The binder covers a patch on threonine-phosphate decarboxylase from Tumebacillus, made of one face of a helix and the loops beside it. Alanines, threonines and leucines lie here among charged side chains, most of them acidic. The binder, a 93-residue minibinder, meets this surface with its first two helices.

Target sequence: MARHGGNLQAASELYGLPCEQFLDFSANINPFGPPSSVLQAILHGVESVVHYPDPDASDLHQALAEKAGLPASHVLAGNGAAELLFAIFHALKPQRVGLLQPCFAEYAEAAKDAELVSVWARAEEDFLPAKPELLAVCRQVDVFVIASPNNPNGRVVPLEWLAEMADVLASRGAWLVVDEAFVDFLLDQESLHRANVILLRSLTKFYAIPGLRLGYLLAEPELVERVKRELPPWSVNVLAQLAGKAGLQDTAFATRILAWLAEERPFLAESLKELGATVYSGEVNFILFHVPLPDLAERLGRRGILIRSCADYPGLGEGFYRVAVRMRAENLQLLQVMKEEIACHTFS

Starting binder: HDDDDDSFRDFAREALRLLAAILDRADDDDDDDDDDQDADNKDADFFLKKIRKFVRAFRKARRNGENNEEPFKDAFQELRSEILSRLAKDKSS

Computed backbone of the complex, before any changes:
């Protein structure tokens, strides 16, 4: 099974169902699909693929800078946030890297040449990390990578904790990388700006364009230039540049996503609790939960519903699952099938 | 620990629901006129900025130990009334 959600072809082969029969809760993509503004920008620009893109992606960088309220010198777009994550590690070459676990597997892959020093957030504490442990690791590492909101639980790290971590790291010439891939799903987030802080962001989840591979980072210009030297030329394709600009300008779409999430996430979280799941606190468009049924993901897959088993996350085990928040009708289908499978296990 | 955050979430949810209703009615138009999309984005930008400012002010006040909700209830009613007024104009046109 793939270590990332959203692999419909692998699911089709495993469960013997056509790809189009699956409801996919395993990828954290907004359920509305790309807005018409984004689709029209792609359609209007499709013939531009015969030319190399603007190597500086100037229009896209200007749009990103305007969204962030920063000069364009503080922005660097990339071929997905994954390209930028690896470029950060090539630029900084840390020997010791701090992580808050459980977290996205790619941080450890990007840091494969470094010693990992982990802080563990635990289920019995609702995955709330201990600030003293975070600060203790900041005294030992060259880079700390922390996600806020975090995958898989959706927890947001308080801004003042990030500021303290950044200040400890700065006193040692070290860096903080804050993965903000899901920040657009937050209504009230403020982001930390420091000379030693890189904010890593994605356009793929919120705008439902994962196939275009589009991310960006925010940092002070000196750090931006250092990471930029690790990128290949033309890293952002022409369609991604056009789609990103169009999506960033579509505030009506952003409003629709935020309104849907404000209604639908509480509904799904409470409904999961009513089925007997332990639901962990979090924000944004996914929910981490526990059910003492270690084959739940397989049971749902055989019924055409894909969820993310989180047993492979360090610090998690069997019975931990993540679902994306989707449209009400899809969420009700998930809940009904889960109810049946949980009841079947209980009475078997 | 952060039980006070629940009341602002209710305010924000209501404001977002009303704003989304304005935008959904605009989408019922059967054209792809760029001017109509620009007007919808201007409305969304205007009200979403106000909603975000309201939420940030509320949370900042709570962190600073200010527990009196009455000024924020007044500010929310003003915002809600403005959104409802905009929604009523869409119905009449």
């Amino acid at each position: 099974m793939a270590r990332h959600g959203g692999n419909l072809q692998a699911a089709s082969e495993l469960y013997g169902l056509p790809c189009e029969q699956f409801l996919d809760f395993s990828a954290n993509i907004n359920p509305f699909g790309p807005p018409s503004s984004v689709l029209q920008a792609i359609l209007h620009g499709v013939e531009s693929v015969v030319h190399y893109p603007d190597p500086d992606a100037s229009d896209l960088h200007q749009a990103l800078a305007e969204k962030a309220g920063l000069p364009a010198s503080h922005v660097l777009a990339g071929n997905g946030a994954a390209e930028l994550l690896f470029a950060i590690f090539h630029a900084l070459k840390p020997q010791r890297v701090g992580l808050l676990q459980p977290c996205f597997a790619e941080y450890a892959e990007a840091a494969k040449d470094a010693e990992l020093v982990s802080v563990w957030a635990r289920a019995e504490e609702d995955f709330l990390p201990a600030k003293p442990e975070l600060l203790a690791v900041c005294r030992q590492v060259d880079v700390f990578v922390i996600a806020s909101p975090n995958n898989p639980n959706g927890r947001v790290v308080p801004l003042e904790w990030l500021a303290e971590m950044a200040d400890v790291l700065a006193s040692r010439g070290a860096w903080l990388v804050v993965d903000e891939a899901f920040v657009d799903f937050l209504l009230d987030q403020e982001s930390l700006h420091r000379a030693n802080v890189i904010l890593l962001r994605s356009l793929t989840k919120f705008y439902a364009i994962p196939g275009l591979r589009l991310g960006y980072l925010l940092a002070e210009p000196e750090l931006v230039e250092r990471v930029k030297r690790e990128l290949p030329p033309w890293s952002v394709n022409v369609l991604a540049q056009l789609a990103g600009k169009a999506g960033l300008q579509d505030t009506a779409f952003a409003t629709r996503i935020l309104a849907w999430l404000a209604e639908e996430r509480p509904f799904l979280a409470e409904s999961l609790k009513e089925l007997g799941a332990t639901v962990y606190s979090g924000e944004v468009n996914f929910i981490l939960f526990h059910v003492p049924l270690p084959d739940l993901a397989e049971r749902l897959g055989r019924r055409g519903i894909l969820i993310r088993s989180c047993a492979d996350y360090p610090g998690l085990g069997e019975g931990f699952y993540r679902v994306a928040v989707r449209m009400r009708a899809e969420n009700l289908q998930l809940l009904q099938v889960m109810k049946e499978e949980i009841a079947c296990h209980t009475f078997s | 620990h952060d039980d006070d955050d629940d009341s602002f979430r209710d305010f924000a949810r209501e404001a977002l629901r009303l704003l989304a209703a304005i935008l959904d009615r605009a989408d019922d138009d059967d054209d792809d006129d760029d001017d109509d999309q620009d007007a919808d984005n201007k409305d969304a930008d205007f009200f979403l900025k106000k909603i975000r400012k309201f939420v940030r002010a509320f949370r900042k006040a709570r962190r600073n130990g200010e527990n009196n909700e009455e000024p924020f209830k007044d500010a929310f009613q003003e915002l809600r009334s403005e959104i409802l007024s905009r929604l009523a104009k869409d119905k009449s046109s």

Every structure and binding effect described here is computed, not measured. Residues numbered below 100 belong to the binder and those above 150 to the target. Each trial edits the running best, which at first is the starting binder.

## Trial 1

Problem: What is the predicted binding outcome of L19Q/L23M/R52Y?

Solution: A large predicted reduction. On helix 1, L19 rests against target T255, and L23 against A252 and T255. On helix 2, R52 hydrogen-bonds to the target backbone at L186 and L187. Glutamine makes a nonpolar contact polar, and tyrosine probably cannot reproduce arginine's bonds, but the variant has no reliable placement to confirm either explanation. The edits are dropped.

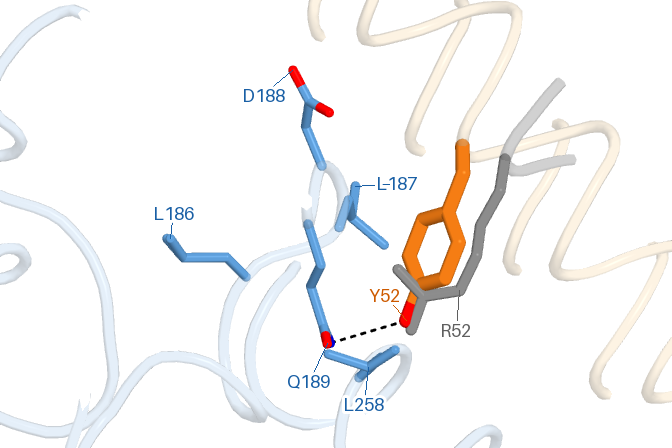
R52Y near target L186, L187, D188 and Q189, with the old side chain gray, the new one orange and target residues blue. The close-ups each come from a single predicted structure, whose polar contacts are dashed; a bond that most other predictions lack is treated as absent in the text.

## Trial 2

Problem: Predict the direction in which D27K/N41D shifts affinity for the target.

Solution: Downward; predicted affinity drops. D27, on helix 1, forms a salt bridge with target R256, whereas lysine puts two positive charges together. N41, on helix 2, touches D250 and hydrogen-bonds to the backbone of T251 and A252; aspartate only grazes A252. Binder R13 also loses its backbone bond to A262, and A44 its contact with T251. Either edit could be responsible, and neither is kept.

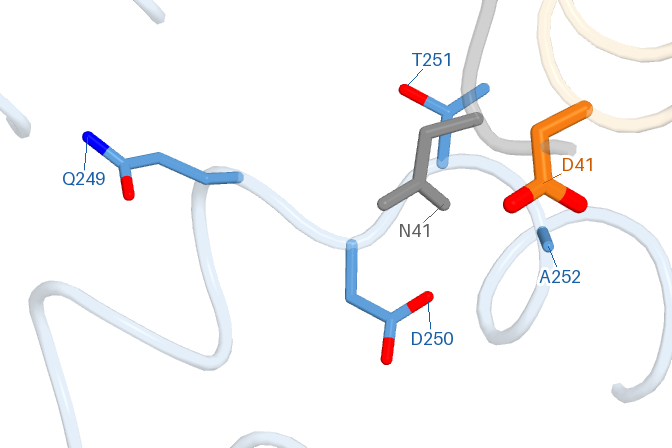
N41D beside target Q249, D250, T251 and A252.

## Trial 3

Problem: Does the R17K/N41D/R56P variant show enhanced predicted affinity over the running best?

Solution: No, it is predicted to be greatly diminished, and no dependable complex emerges. R17, on helix 1, pairs with target E263, which lysine could in principle also do. R56 only brushes Q189 and E190, but proline lacks a backbone NH and may distort helix 2, on top of any cost from N41D. The starting binder stays.

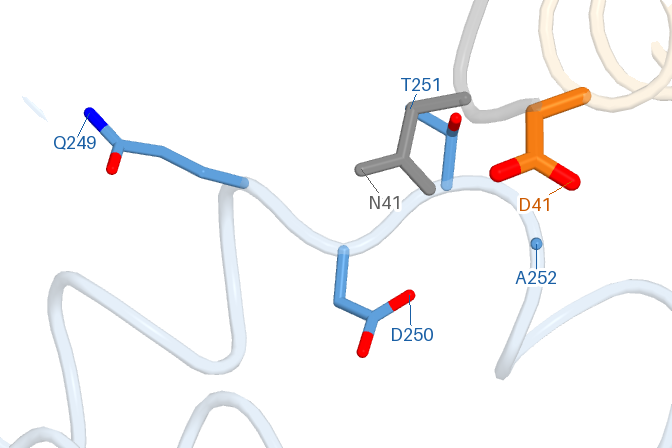
N41D and the target stretch from Q249 to A252.

## Trial 4

Problem: Is D27Q/V55K expected to bind more tightly or more loosely than the running best?

Solution: More loosely, by prediction. Neutral glutamine gives up the salt bridge from D27 to target R256. On helix 2, lysine still lies against L187 and D188 as V55 does, but binder R52 loses its bond to L186, R59 its packing against D188, and N41 its contact with D250. The longer, positive side chain may unsettle the nearby arginines. Both edits are discarded.

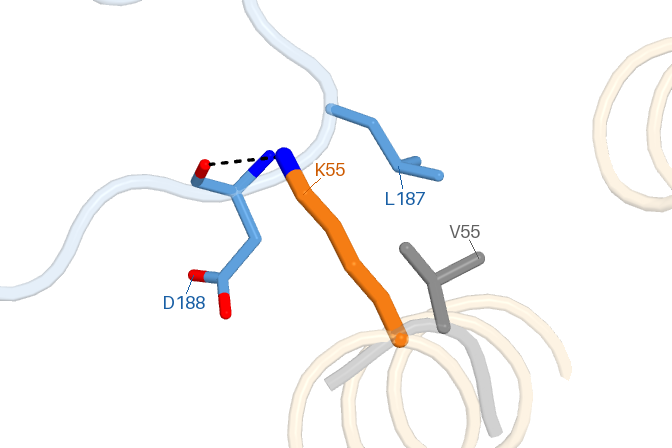
V55K with target L187 and D188.

## Trial 5

Problem: What is the computed binding outcome of R13L/L48H/R52M?

Solution: A large computed reduction, with no settled binding position. In the running best, R13 on helix 1 lies against target A262 and E263, and L48 on helix 2 meets L258. Histidine is a more polar partner for that leucine, while the other edits remove side chains that hydrogen-bond to the target backbone. Any of these may matter, and none is kept.

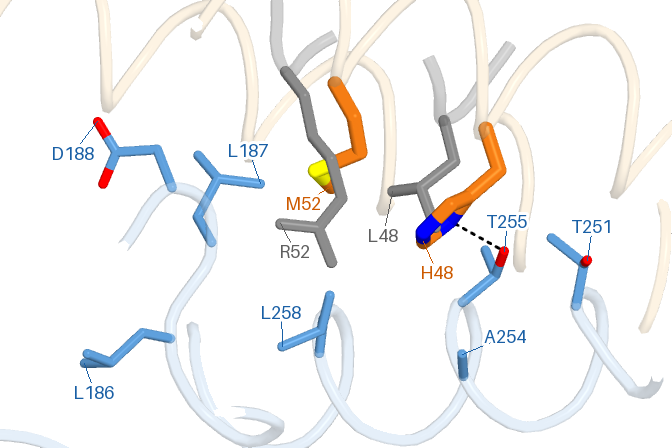
L48H and R52M among target L186, L187, T255 and L258.

## Trial 6

Problem: Predict which way L23E/R59M shifts affinity.

Solution: Downward; predicted affinity falls steeply, and the variant cannot be placed with confidence. Glutamate brings a charge to where L23 covers target A252 and T255. Methionine cannot form the salt bridge that R59, on helix 2, makes with D188. Both are plausible costs, and the running best is unchanged.

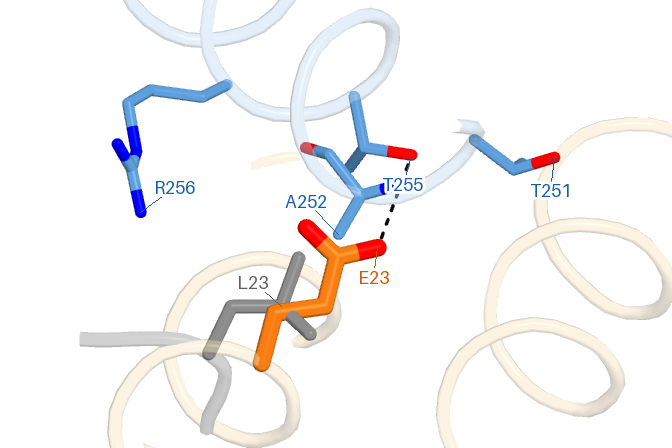
L23E near target T251, A252, T255 and R256.

## Trial 7

Problem: Does I51L/R56I show enhanced modelled affinity over the running best?

Solution: Yes, modelled affinity is enhanced. Both edits sit on helix 2. Leucine at 51 keeps the contact with target L187. Where R56 only skims the target loop, isoleucine settles against D188 and E190, presumably along their nonpolar carbons. Binder K60 gains a salt bridge with E190 and L23 gains contact with R256, although N41 loses its backbone bonds and its contact with D250. This trial does not separate the two edits, and both are carried forward.

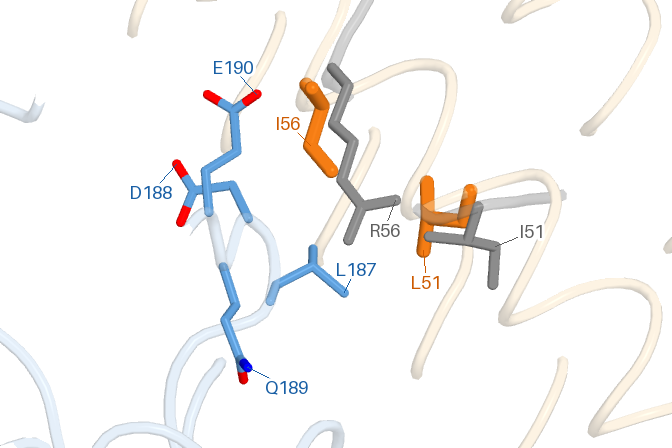
R56I and I51L beside target L187, D188, Q189 and E190.

## Trial 8

Problem: Would you expect R17N/D45T/R63T to bind more tightly or more loosely than the running best?

Solution: More loosely, according to the prediction. Asparagine turns the salt bridge from R17 to target E263 into a hydrogen bond. On helix 2, T45 keeps contact with T251 and adds a hydrogen bond, but T63 forfeits the salt bridges from R63 to E160 and E190. Binder D24 also loses its bridge to R256. The lost charge pairs probably outweigh the gains, so the I51L/R56I design stays.

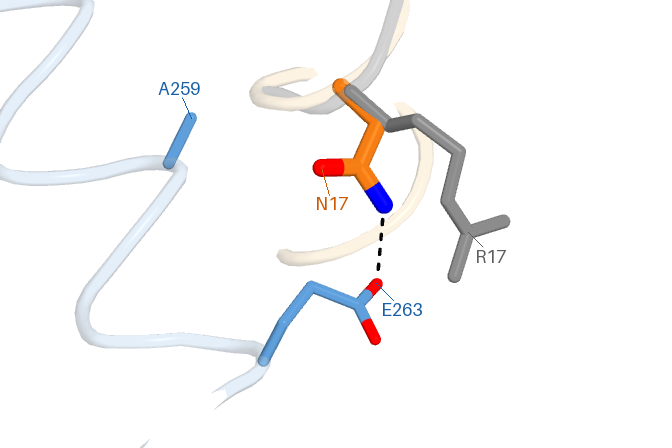
R17N with target A259 and E263.

## Trial 9

Problem: What binding outcome is predicted for L16K/A20Y?

Solution: A large predicted reduction, without a trustworthy complex. On helix 1, L16 nestles against target L258 and A259, while A20 lightly touches T255, R256 and A259. Lysine would put a charge on a nonpolar patch, and tyrosine may be too bulky for the gap between the helices. Neither is kept.

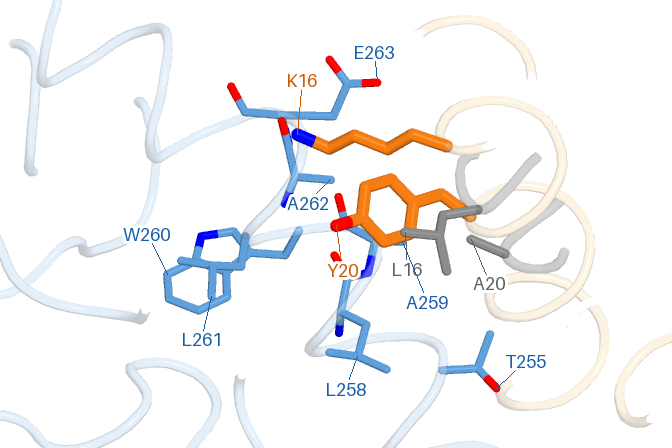
L16K and A20Y, with the variant laid onto the earlier design's pose, near target T255, L258, A259 and A262.

## Trial 10

Problem: Predict the direction in which L16Q/L48I/R59Y moves affinity.

Solution: Downward; computed affinity drops sharply, and the binding position becomes uncertain. Both leucines that meet target L258 change, one becoming polar and the other branching closer to the backbone. Tyrosine also removes the charge that pairs R59 with D188. These possible costs cannot be separated, and all the edits are dropped.

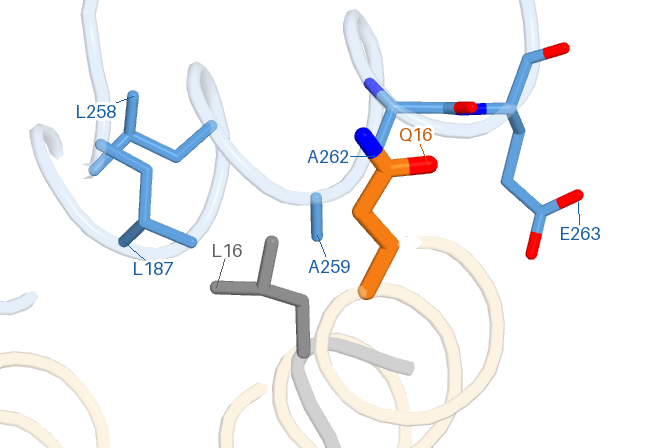
L16Q, with the variant overlaid on the earlier design's pose, near target L187, L258, A259 and A262.

## Trial 11

Problem: Does N41E/I56R show enhanced predicted affinity over the running best?

Solution: No, predicted affinity is comparable. N41 now only grazes the target, and glutamate there rests against A252. Restoring R56 keeps contact with E190 but loses D188, and the bridge from binder K60 to E190 disappears. The edits may offset each other, or I56 may matter less than its contacts suggest. The running best keeps N41 and I56.

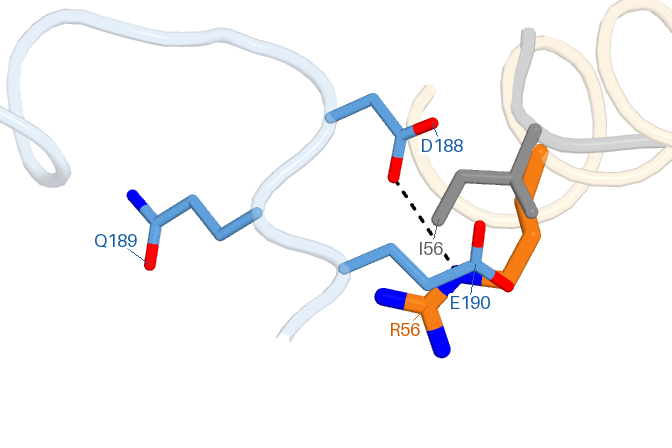
I56R beside target D188, Q189 and E190.

## Trial 12

Problem: Is L48H/R52M predicted to bind more tightly or more loosely than the running best?

Solution: Far more loosely in the prediction, with no convincing placement. These edits repeat part of trial 5, now in the improved design, so the pair does harm without R13L. The likely causes are a polar ring facing target L258 and the loss of the bonds from R52 to the L186 and L187 backbone, in unknown proportion. The pair is discarded.

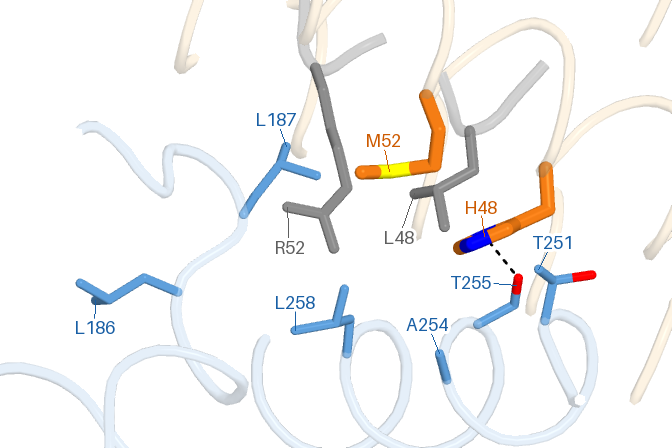
L48H and R52M near target L186, L187, T251 and L258.

## Trial 13

Problem: What is the modelled binding outcome of L16M/I56N?

Solution: A large modelled reduction. Methionine keeps the contacts of L16 with target L258 and A259 and adds A262. Asparagine at 56 retains D188 but lets go of E190, and binder R52 loses its bond to L186 while gaining contact with Q189. These modest shifts do not explain so large a drop. The running best stands.

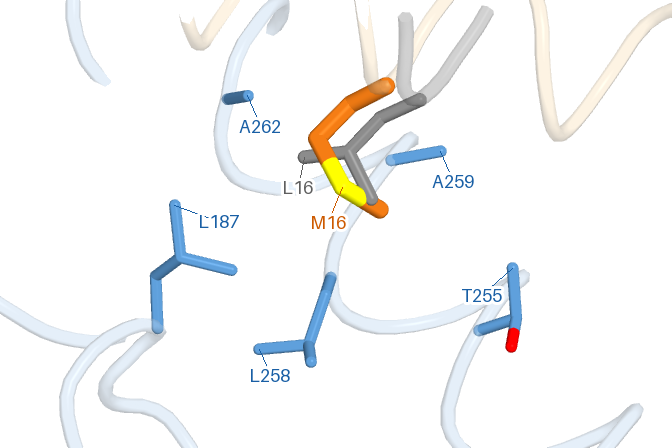
L16M among target L187, T255, L258, A259 and A262.

## Trial 14

Problem: Predict how R13Q/L51F/R59N shifts affinity for the target.

Solution: Downward; expected affinity falls a long way, and no reliable complex forms. The edits remove positive charges next to target E263 and D188, including the R59 salt bridge. Phenylalanine may also crowd the spot where L51 meets L187. None is carried forward.

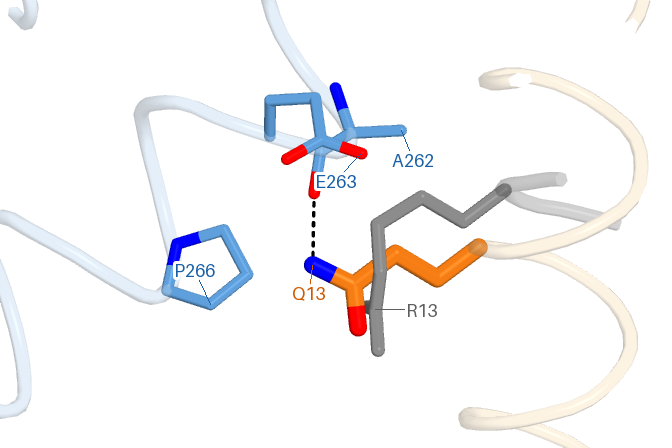
R13Q with target A262, E263 and P266.

## Trial 15

Problem: Does L48Y/R63M show enhanced computed affinity over the running best?

Solution: No, computed affinity is much diminished. Tyrosine reaches target L187 and T255 as well as L258, and binder D45 and R52 gain hydrogen bonds. Methionine lies against P158 and E160 but cannot replace the salt bridges from R63 to E160 and E190. The added contacts evidently do not compensate, perhaps because the charge pairs matter more or the large ring fits awkwardly. Both edits are dropped.

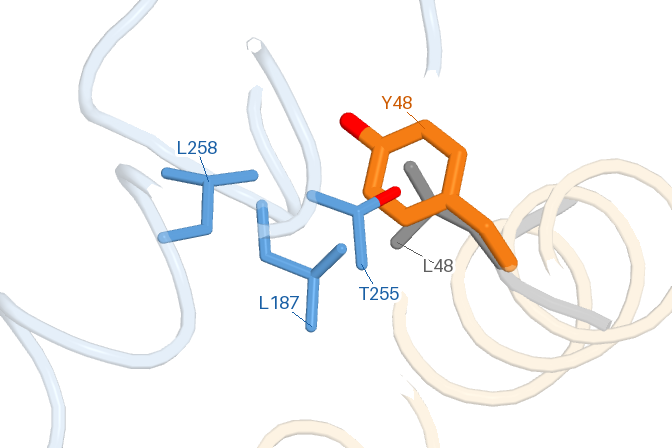
L48Y beside target L187, T255 and L258.

## Trial 16

Problem: Would you expect A20V/D36Q/S85A to bind more tightly or more loosely than the running best?

Solution: More tightly, by prediction. Valine at 20 only brushes target R256 and A259. Positions 36, on helix 2, and 85, on helix 3, make no lasting target contact before or after, and the backbone of binder L23 loses a hydrogen bond to R256. The contacts do not explain the gain. Glutamine and alanine suit helices better than aspartate and serine, so a steadier fold is one possibility. All three edits are kept.

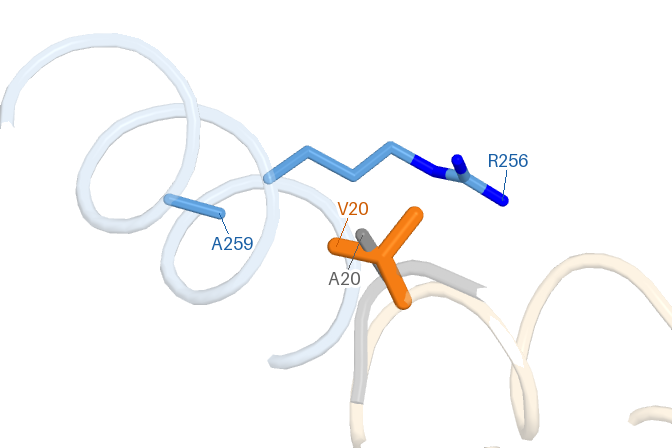
A20V near target R256 and A259.

## The resulting design

The overall best carries A20V/D36Q/I51L/R56I/S85A. It is predicted to bind far better than the starting binder, and its interface is modelled with confidence.

Final binder: HDDDDDSFRDFAREALRLLVAILDRADDDDDDDDDQQDADNKDADFFLKKLRKFVIAFRKARRNGENNEEPFKDAFQELRSEILARLAKDKSS

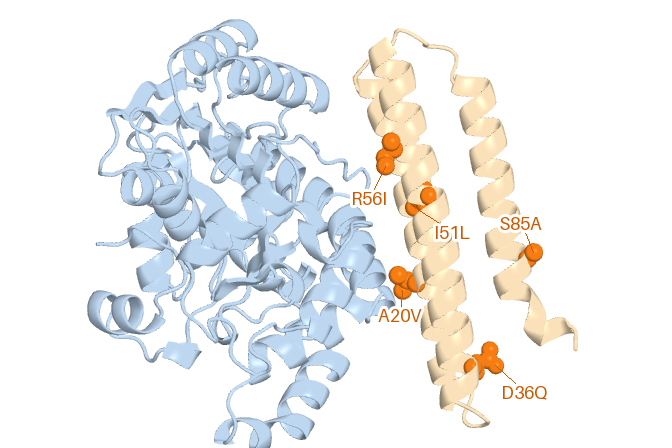
The whole final complex, with the target pale blue, the binder pale orange and side chains that differ from the start as orange spheres.

## What this target wants

The predictions favor a nonpolar centre of medium-sized side chains: binder L16 and L48 against target L258, L19 and L23 against T255, and L51 and V55 against L187. The best design also has I56 along the target loop and a compact valine at 20.

Around that centre they favor complementary charges. Binder R9 pairs with target E283, R17 with E263, R59 with D188, K60 with E190, and R63 with E160 and E190, while acidic D24 faces R256. R13 lies against A262 and E263, and R52 donates hydrogen bonds to the backbone of L186 and L187.

Because the edits come in groups, each single-position lesson is an inference. Taken together, the predictions argue against polar, charged or aromatic replacements in the centre, removing the interface arginines that pair with acids or bond to the backbone, placing a positive charge near target R256, and putting proline in helix 2.